Recognition of a loop-rich site on a DUF2241 domain-containing protein by an antibody Fv

A site built mostly from loops poses a mixed chemical problem. On this DUF2241 domain-containing protein, prolines and valines offer small nonpolar surfaces, interspersed with charged side chains and exposed peptide groups. A binder must cover the former while compensating the latter for any water it displaces.

Target sequence: MSGERDLDKLQRHLAPTLHPETFVYCSFPDFRLPPGLEPICTFREAEGLTAIVEQAAADRVEVPHVFKARMITLTVHSSLEAIGLLASVATSLATAGIPCNAVAAYHHDHLFVPNELADQALSVLHGIATDRASMPTAAR

Starting Fv: VH: QVQLQQPGAELVKPGASVRLSCKASGYTFTDYWMYWVRQRPGQGLQSIGGIDPEDGKTNFNERFKTKATLTVDKSSSIAYLQLNSLTSEDSAVYYCTRGFLGSNSPILEYWGQGTLVTVSA VL: DIQMTQTTSSLSASLGDRVTISCRASQDVYGMLNWYQQKPDGTVKLLIYYAKKLHSGVSSRFSGSGSGTDYSLTIKNLEQEDIATYFCQQAFRKSGTFGGGTKLEIK

Predicted complex (target, then binder):
């Protein structure tokens, strides 16, 4: 129901999963979606409706897009009130030189990283859990 | 500032090929798609297609898929349009034009001055 | 492919006038409609993108409106430098199809 709030537990059980689909970002200035996209995320901005869609759908409908990305879900159930999880994840990816765009959804945090860096991103995230698991509990 | 430099004119014979250049300066060449637009005498603008200088991926309008080839030289920041099997119908001004940052949308922000291609026997 | 129609090919107006140039798409372009100015010397520049967004450095005398298939460009307080041909262009598809253009003359 409500998610975990303890940062140490969240990091230990991060459980990142790399999705097979490629996603892209679109912006629709009149706030209407063409048929056939079925975005996994939309966000209304002043400039238009942001939509994150599968690249295959965007190319099939032939709509313009940017940022070819892969999605990594942090399968640990985090609370929306949890402190530090996204910050630690984003910092680790930034240290490795990897752009990260996050959607903190109701049940999980989802990360959109450049397609060509997806495997490296997944390794960085696995390293967070492995590093925490090898630390003595008292030292944490 | 952003500049797209094109030769002023090219004179070519029917049946020949020509390669038009567009030298970009004042910005990071690989961050923006480059597009090409044709204008025949007394006519409107026709989109030819575009190229992503980062990876060489291209988009062509259907009527130009066999007529035109788009390439880039990243090290020199030059985009090229090659036109094949020229006829008098290919006589036109050819513009290069730069898109928006990171986007494959054909929003044509900056334009070269155009190259006048004349196909004459 | 998407066809763009500017039914008025030529139009004359006086200095200080307000003029409106129309553009119709053969299908919905979802507000992804741009306007360009081509001066008599062949120089082309972007005026408006996404139907209504004024490009940087373009005079606020220019404005765009419309949605769906019907769009317009308005020029107010017409000046001598506005003598040009104006093209609409859809940016919804990669084809980036242009309208036929509307030539504006000052009488």
């Amino acid at each position: 129901m409500s998610g975990e709030r303890d940062l140490d537990k969240l990091q230990r059980h991060l459980a990142p999963t790399l999705h097979p689909e490629t996603f892209v970002y679109c912006s629709f200035p009149d706030f209407r979606l063409p048929p056939g996209l079925e975005p996994i995320c939309t966000f209304r901005e002043a400039e238009g409706l942001t939509a994150i869609v599968e690249q295959a759908a965007a190319d099939r409908v032939e709509v313009p897009h940017v940022f070819k990305a892969r999605m990594i879900t942090l399968t640990v159930h985090s609370s929306l009130e949890a402190i530090g999880l996204l910050a630690s994840v984003a910092t680790s990816l930034a240290t490795a030189g990897i752009p990260c765009n996050a959607v903190a959804a109701y049940h999980h945090d989802h990360l959109f990283v450049p397609n060509e860096l997806a495997d490296q991103a997944l390794s960085v995230l696995h390293g967070i859990a492995t590093d925490r698991a090898s630390m003595p509990t008292a030292a944490r | 500032q952003v500049q797209l430099q094109q030769p002023g004119a090219e004179l070519v014979k029917p049946g020949a090929s020509v390669r038009l250049s567009c030298k970009a300066s004042g910005y990071t060449f690989t961050d923006y798609w480059m597009y090409w637009v044709r204008q025949r005498p007394g006519q409107g603008l026709q989109s030819i297609g575009g190229i992503d200088p980062e990876d060489g991926k291209t988009n062509f309008n259907e009527r130009f898929k066999t007529k035109a080839t788009l390439t880039v030289d990243k090290s020199s920041s030059i985009a090229y349009l090659q036109l094949n099997s020229l006829t008098s119908e290919d006589s036109a001004v050819y513009y290069c034009t730069r898109g928006f940052l990171g986007s494959n949308s054909p929003i044509l922000e900056y334009w070269g001055q155009g190259t006048l291609v004349t196909v004459s026997a | 492919d998407i066809q763009m129609t500017q039914t008025t090919s030529s139009l004359s107006a006086s200095l200080g006038d307000r003029v409106t140039i129309s553009c119709r798409a053969s299908q919905d372009v979802y507000g992804m409609l741009n306007w360009y100015q081509q001066k008599p010397d062949g120089t082309v520049k972007l005026l408006i993108y996404y139907a209504k967004k004024l490009h940087s450095g373009v005079s606020s005398r220019f404005s765009g409106s419309g949605s769906g298939t019907d769009y317009s460009l308005t020029i107010k307080n017409l000046e001598q430098e506005d003598i040009a041909t104006y093209f609409c262009q859809q940016a919804f598809r990669k084809s980036g199809t242009f309208g036929g253009g509307t030539k504006l003359e000052i009488k």

Every structure and outcome described here comes from computational prediction, and none has been measured. Residues are numbered sequentially along each chain, not by an antibody convention. Binder residues carry the prefix VH or VL, and those without a prefix belong to the target.

At the start, VL supplies most of the interface. VL Y30 lies against R32 and P34, VL M32 against F28, P29 and P64, VL Y50 against P29, and VL F92 against P34 and V63. VL D28 pairs with R32, and VL R93 hydrogen-bonds to the backbone of V61. From CDR-H3, VH N104 engages H65 and VH S105 rests on P64. Each mutant is made from, and compared with, the working design, meaning the best one found so far.

1. The changes VH K57S/S103W are predicted to leave the binder about as sticky toward the target as before. In CDR-H2, VH K57 only grazes Q55, and serine makes no lasting contact. In CDR-H3, tryptophan exchanges the faint contact of VH S103 with H65 and V66 for packing against S27. A small polar residue probably offers an indole ring little to gain. The starting Fv remains the working design.

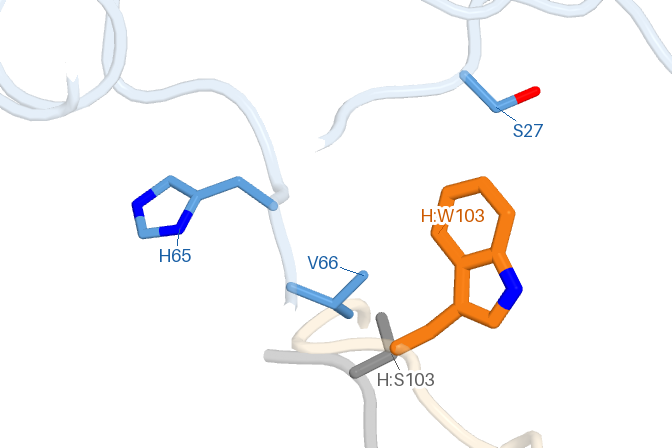
VH S103W near target S27, H65 and V66, with the old side chain gray, the new one orange and target residues blue, as in all the close-ups. In every panel, a dashed line is a polar contact in that particular model; the text goes by what most predictions agree on, which may be fewer bonds.

2. Predicted binding by the VH K57D and VL G31L mutant surpasses that of the working design. Reversing the charge at VH 57 replaces a glancing contact with a salt bridge to K68. In CDR-L1, leucine covers P29 and D30, which glycine scarcely reaches. VL K94 also gains a main-chain hydrogen bond with E62, while VL M32 leaves F28. Both charge pairing and added burial plausibly help, though their shares cannot be separated. Both changes are carried forward.

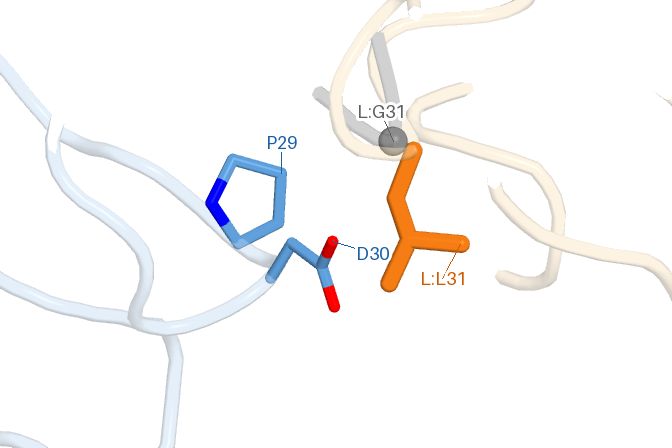
VL G31L beside target P29 and D30.

3. Set against the working design, the VH L101P and VL M32Y mutant is predicted to bind worse. VH 101 has no settled contact as either residue. Tyrosine keeps the methionine's packing on P29 and P64 and adds a hydrogen bond to the S27 backbone, but the main-chain bond between VL K94 and E62 disappears. The rigid ring may shift the neighboring loop, or proline may alter CDR-H3. Neither change is kept.

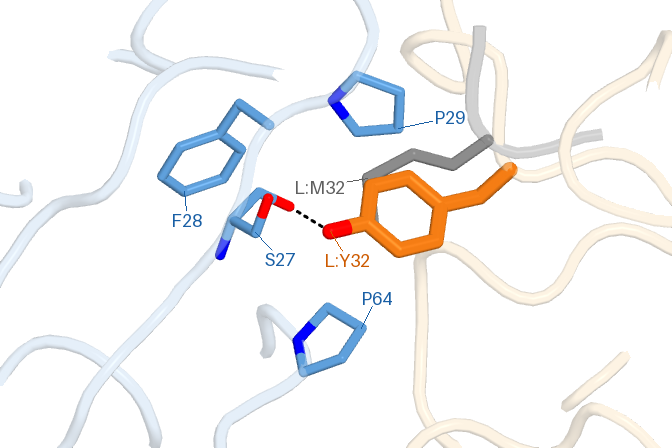
VL M32Y among target S27, F28, P29 and P64.

4. In the model, VH L101P/S103T renders the binder neither appreciably more nor less sticky. VH 101 again stays clear of the target, and threonine brushes H65 and V66 just as serine does. The tolerance of proline here suggests that tyrosine is the likelier liability in mutant 3. The working design stands.

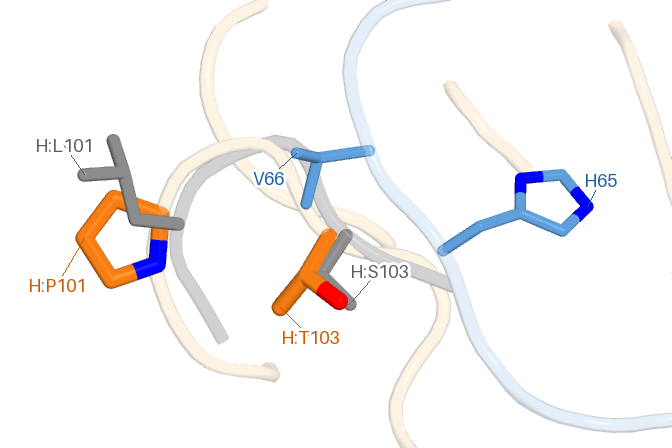
VH L101P/S103T with target H65 and V66.

5. Computed binding by the VL D28S/K94D mutant trails far behind that of the working design. Before the changes, VL D28 forms a salt bridge with R32, despite lying near the like-charged D30, and VL K94 pairs with D59 while holding E62 through packing and a main-chain bond. The mutant cannot be placed reliably on the target, so its contacts are unknown. Removing both ion pairs and putting a carboxylate near D59 and E62 is a plausible cause. The changes are discarded.

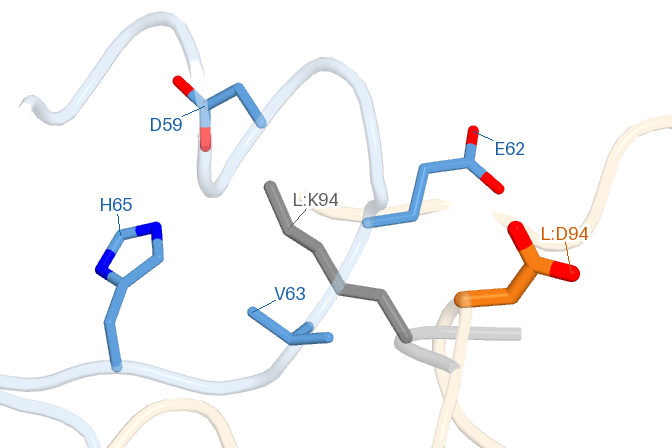
VL K94D with target D59, E62, V63 and H65.

6. The VL Y50L/R93H mutant is judged about equivalent to the working design in predicted binding. Leucine in CDR-L2 retains only a trace of the tyrosine's contact with P29. Histidine in CDR-L3 still lies against E62 but lacks the arginine's hydrogen bond to the V61 backbone. These lost interactions appear dispensable in this setting, but the changes are not adopted.

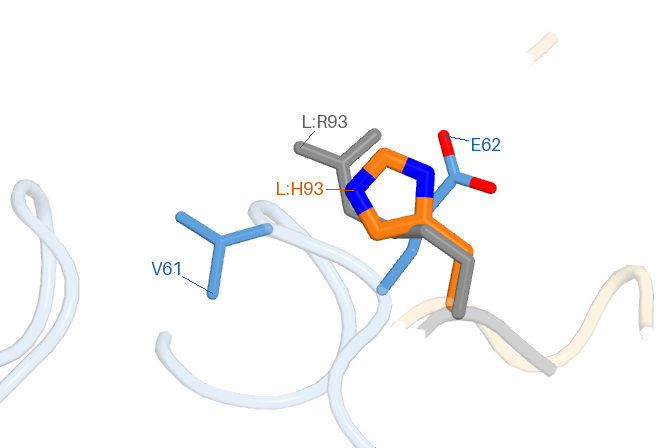
VL R93H beside target V61 and E62.

7. VL Y30R/R93H is expected to make the binder less sticky toward the target. Where VL Y30 spans R32 and P34, arginine lies on D30 and R32, abandoning the proline and bringing positive charges together. VL H93 behaves as before, and VL M32 loses P64. Because the histidine is tolerated in mutant 6, suspicion falls mainly on the replacement of the tyrosine. The working design is unchanged.

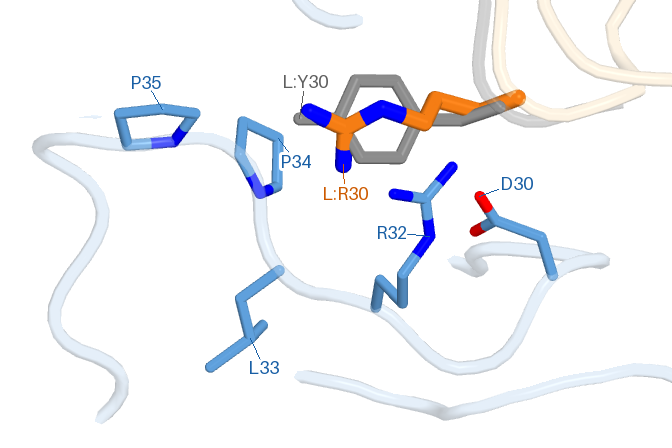
VL Y30R with target D30, R32, L33, P34 and P35.

8. Modelled binding by the VL Y30R/Y50N mutant falls far short of that of the working design. Arginine now forms a salt bridge with D30, yet still sits close to R32 and misses P34. Asparagine hardly reaches P29, and VL M32 again loses P64. The new ion pair apparently cannot repay the charge repulsion and the poorer coverage of the prolines. Both changes are dropped.

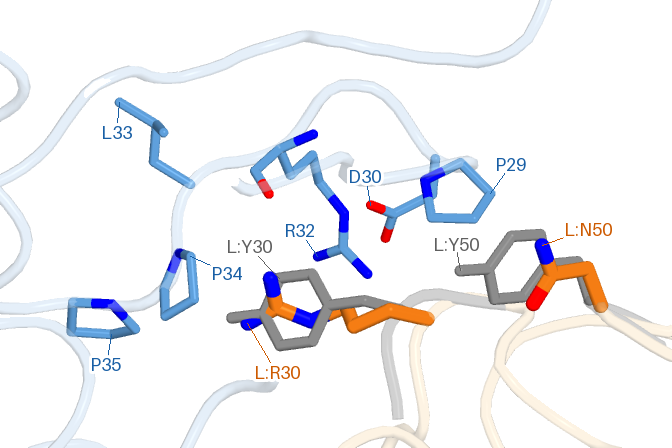
VL Y30R/Y50N with target P29, D30, R32, L33, P34 and P35.

9. Compared with the working design, the VH S103N/N104L mutant has weaker predicted binding. VH N104 packs against H65 and hydrogen-bonds to both its backbone and its side chain. Leucine, similar in size but without the side-chain amide, preserves only the packing. Since VH 103 is marginal as either serine or asparagine, the missing hydrogen bonds are the likelier explanation. Neither change is retained.

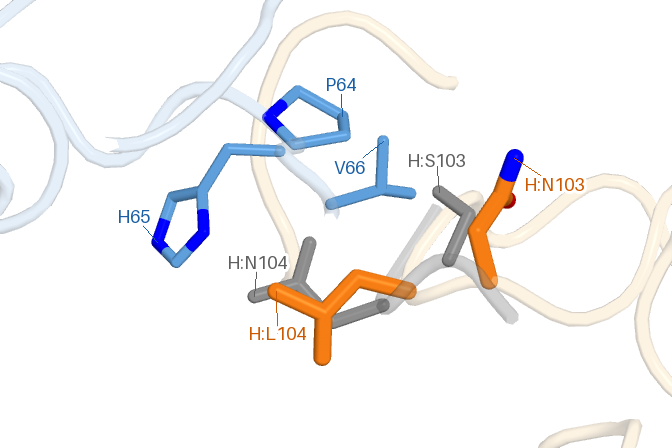
VH S103N/N104L near target P64, H65 and V66.

10. Together, VH D57Y and VL R93G render the modelled binder less sticky. Tyrosine forfeits the salt bridge to K68, and nearby VH D55 loses its own bridge to that lysine. Glycine gives up the bond to V61 and most contact with E62, and the main-chain bond from VL K94 to E62 goes too. New packing of VH N104 on P64 and VL M32 on F28 seems insufficient to offset these losses. The mutant is set aside.

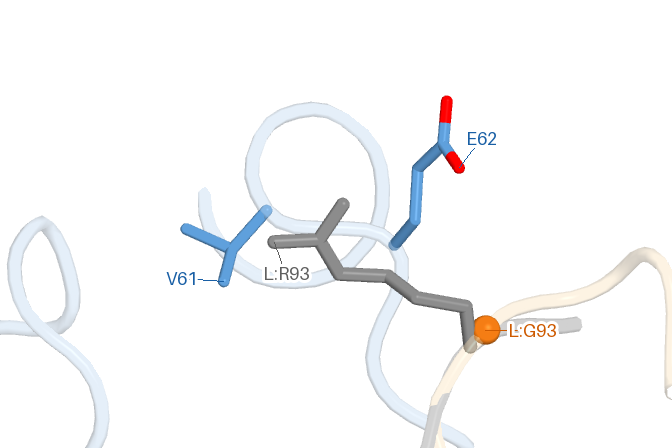
VL R93G beside target V61 and E62.

11. Binding by the VH P106E and VL Y30L mutant is predicted to lag behind that of the working design. VH P106 only skims P64, and glutamate finds no stable partner. Leucine still contacts R32 and P34, but VL F92 slips from V63. A branched side chain may fit here less well than a flat ring, or CDR-H3 may need the proline's rigidity. The working design stays as it is.

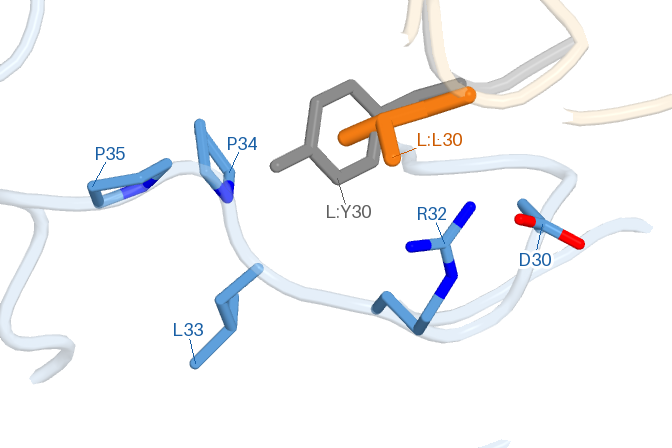
VL Y30L with target D30, R32, L33, P34 and P35.

12. Weighed against the working design, the VH E54G and VL R93K mutant is computed to bind better. VH 54 has no persistent target contact before or after. Lysine reproduces the arginine's hydrogen bond to the V61 backbone and its packing along E62, while VL M32 loses P64. The contacts do not explain the gain. Both changes enter the working design.

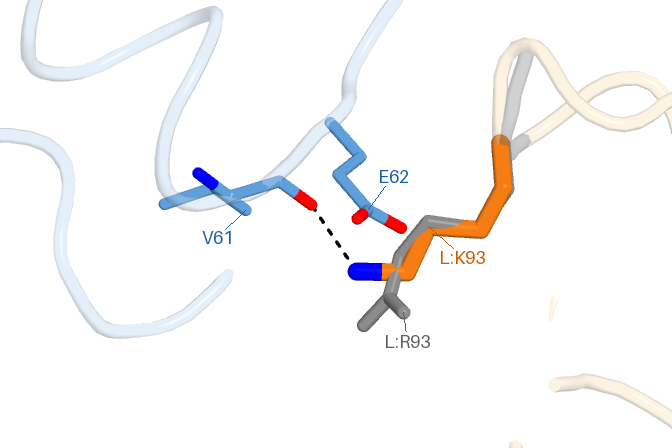
VL R93K beside target V61 and E62.

13. VL D28V/Y30Q is predicted to reduce the binder's stickiness. Valine escapes the like charge of D30 but surrenders the salt bridge to R32. Glutamine contacts D30 and hydrogen-bonds to it and to the R32 backbone, yet no longer covers P34, and VL F92 loses V63. Hydrogen bonds that compete with water may be poor substitutes for ring packing and an ion pair. Neither change is taken up.

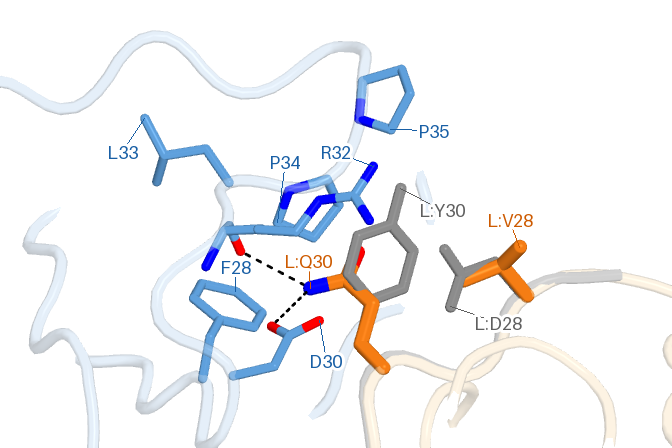
VL D28V/Y30Q with target F28, D30, R32, L33, P34 and P35.

14. Expected binding by the VL M32Y/K94H mutant trails that of the working design. Tyrosine keeps the methionine's contact with P29, reaches P64 and again bonds to the S27 backbone. Histidine stays against E62 but lacks both the lysine's main-chain bond to it and the salt bridge to D59. As in mutant 3, tyrosine at VL 32 coincides with loss of that main-chain bond, although either change could be responsible here. Both are left behind.

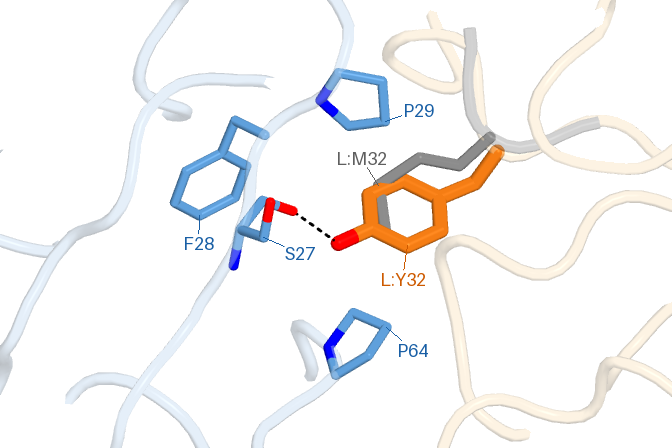
VL M32Y with target S27, F28, P29 and P64.

15. The VH N104H and VL K93V mutant is judged worse than the working design in predicted binding. Histidine retains a hydrogen bond to the H65 backbone and packs against H65 and V66, but the direct bond between the main chains is gone. Valine touches E62 without bonding to V61. As mutant 6 tolerates loss of the V61 bond, altered geometry at VH 104 is a reasonable, though unproven, cause. The working design is retained.

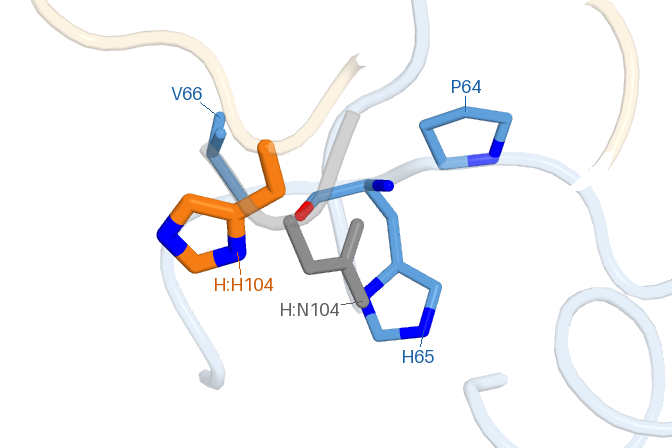
VH N104H near target P64, H65 and V66.

16. VL L31V/K53R leaves the binder's computed stickiness about the same. Valine covers P29 and D30 as leucine does, suggesting that a smaller aliphatic group suffices. Arginine turns the lysine's slight contact with E47 into a hydrogen bond to its backbone. VH N104 gains packing on P64 and a bond to the H65 side chain, and VL D28 is no longer close to D30. These apparent gains bring no clear benefit, and the changes are not carried forward.

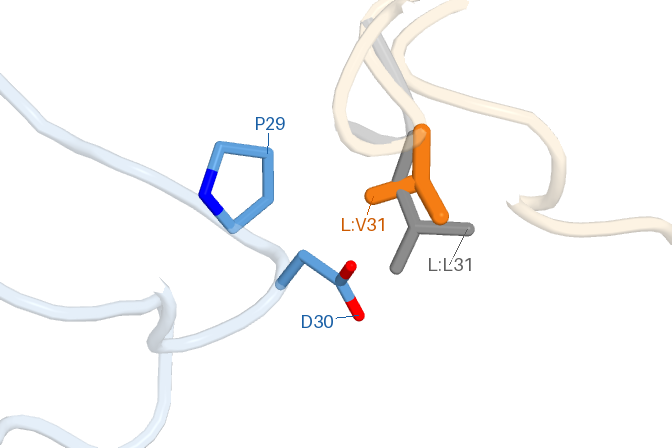
VL L31V beside target P29 and D30.

17. Predicted binding by the VH F100P and VL K94L mutant exceeds that of the working design. Leucine gives up the salt bridge to D59 but keeps the main-chain bond with E62 and extends its packing from E62 to V63 and P64. VL M32 also regains P64. Nonpolar burial here may be worth more than the ion pair. VH 100 makes no regular target contact as either residue, but proline could contribute by shaping CDR-H3. Both changes are kept.

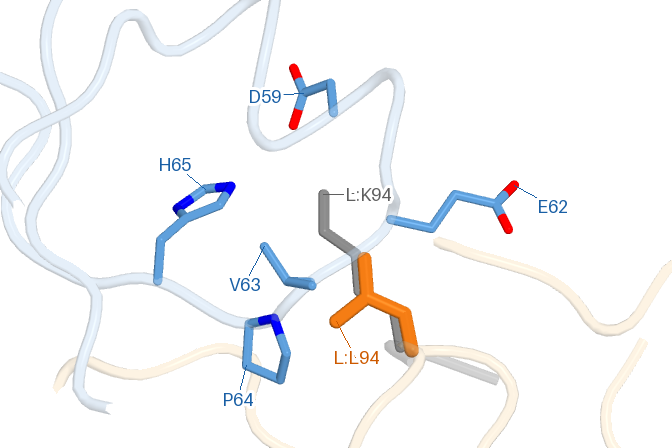
VL K94L with target D59, E62, V63, P64 and H65.

Mutant 17 is the best design overall, combining VH E54G/K57D/F100P with VL G31L/R93K/K94L. Its predicted binding is far better than that of the starting Fv, and its interface is modelled with confidence.

Final Fv: VH: QVQLQQPGAELVKPGASVRLSCKASGYTFTDYWMYWVRQRPGQGLQSIGGIDPGDGDTNFNERFKTKATLTVDKSSSIAYLQLNSLTSEDSAVYYCTRGPLGSNSPILEYWGQGTLVTVSA VL: DIQMTQTTSSLSASLGDRVTISCRASQDVYLMLNWYQQKPDGTVKLLIYYAKKLHSGVSSRFSGSGSGTDYSLTIKNLEQEDIATYFCQQAFKLSGTFGGGTKLEIK

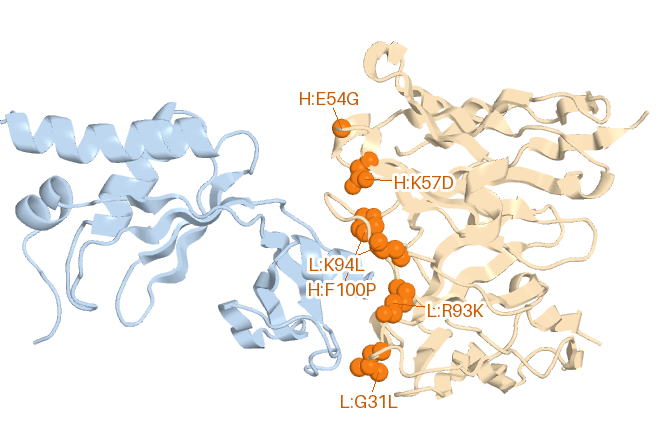
The whole final complex, with the target pale blue, the binder pale orange and the side chains that differ from the start shown as orange spheres.

The predictions favor a binder that covers the target's prolines and V63 with nonpolar surface. That means tyrosine at VL 30 over R32 and P34, leucine or valine at VL 31 over P29, flexible methionine at VL 32 between P29 and P64, phenylalanine at VL 92 against P34 and V63, and leucine at VL 94 along E62 to P64. Around this packing, they favor hydrogen bonds to the target backbone, from asparagine at VH 104 to H65 and from the VL 94 main chain to E62. They also favor a side chain such as lysine at VL 93 to lie along E62, and aspartates facing the target's positive charges, VH 55 and VH 57 for K68 and VL 28 for R32.

The predictions disfavor mutants with arginine, leucine or glutamine at VL 30, tyrosine at VL 32, glycine at VL 93, aspartate at VL 94, or leucine or histidine at VH 104. Because the changes come in pairs, each of these assignments is an inference. Taken together, they favor keeping the packing and the existing main-chain bonds intact over adding polar contacts at their expense.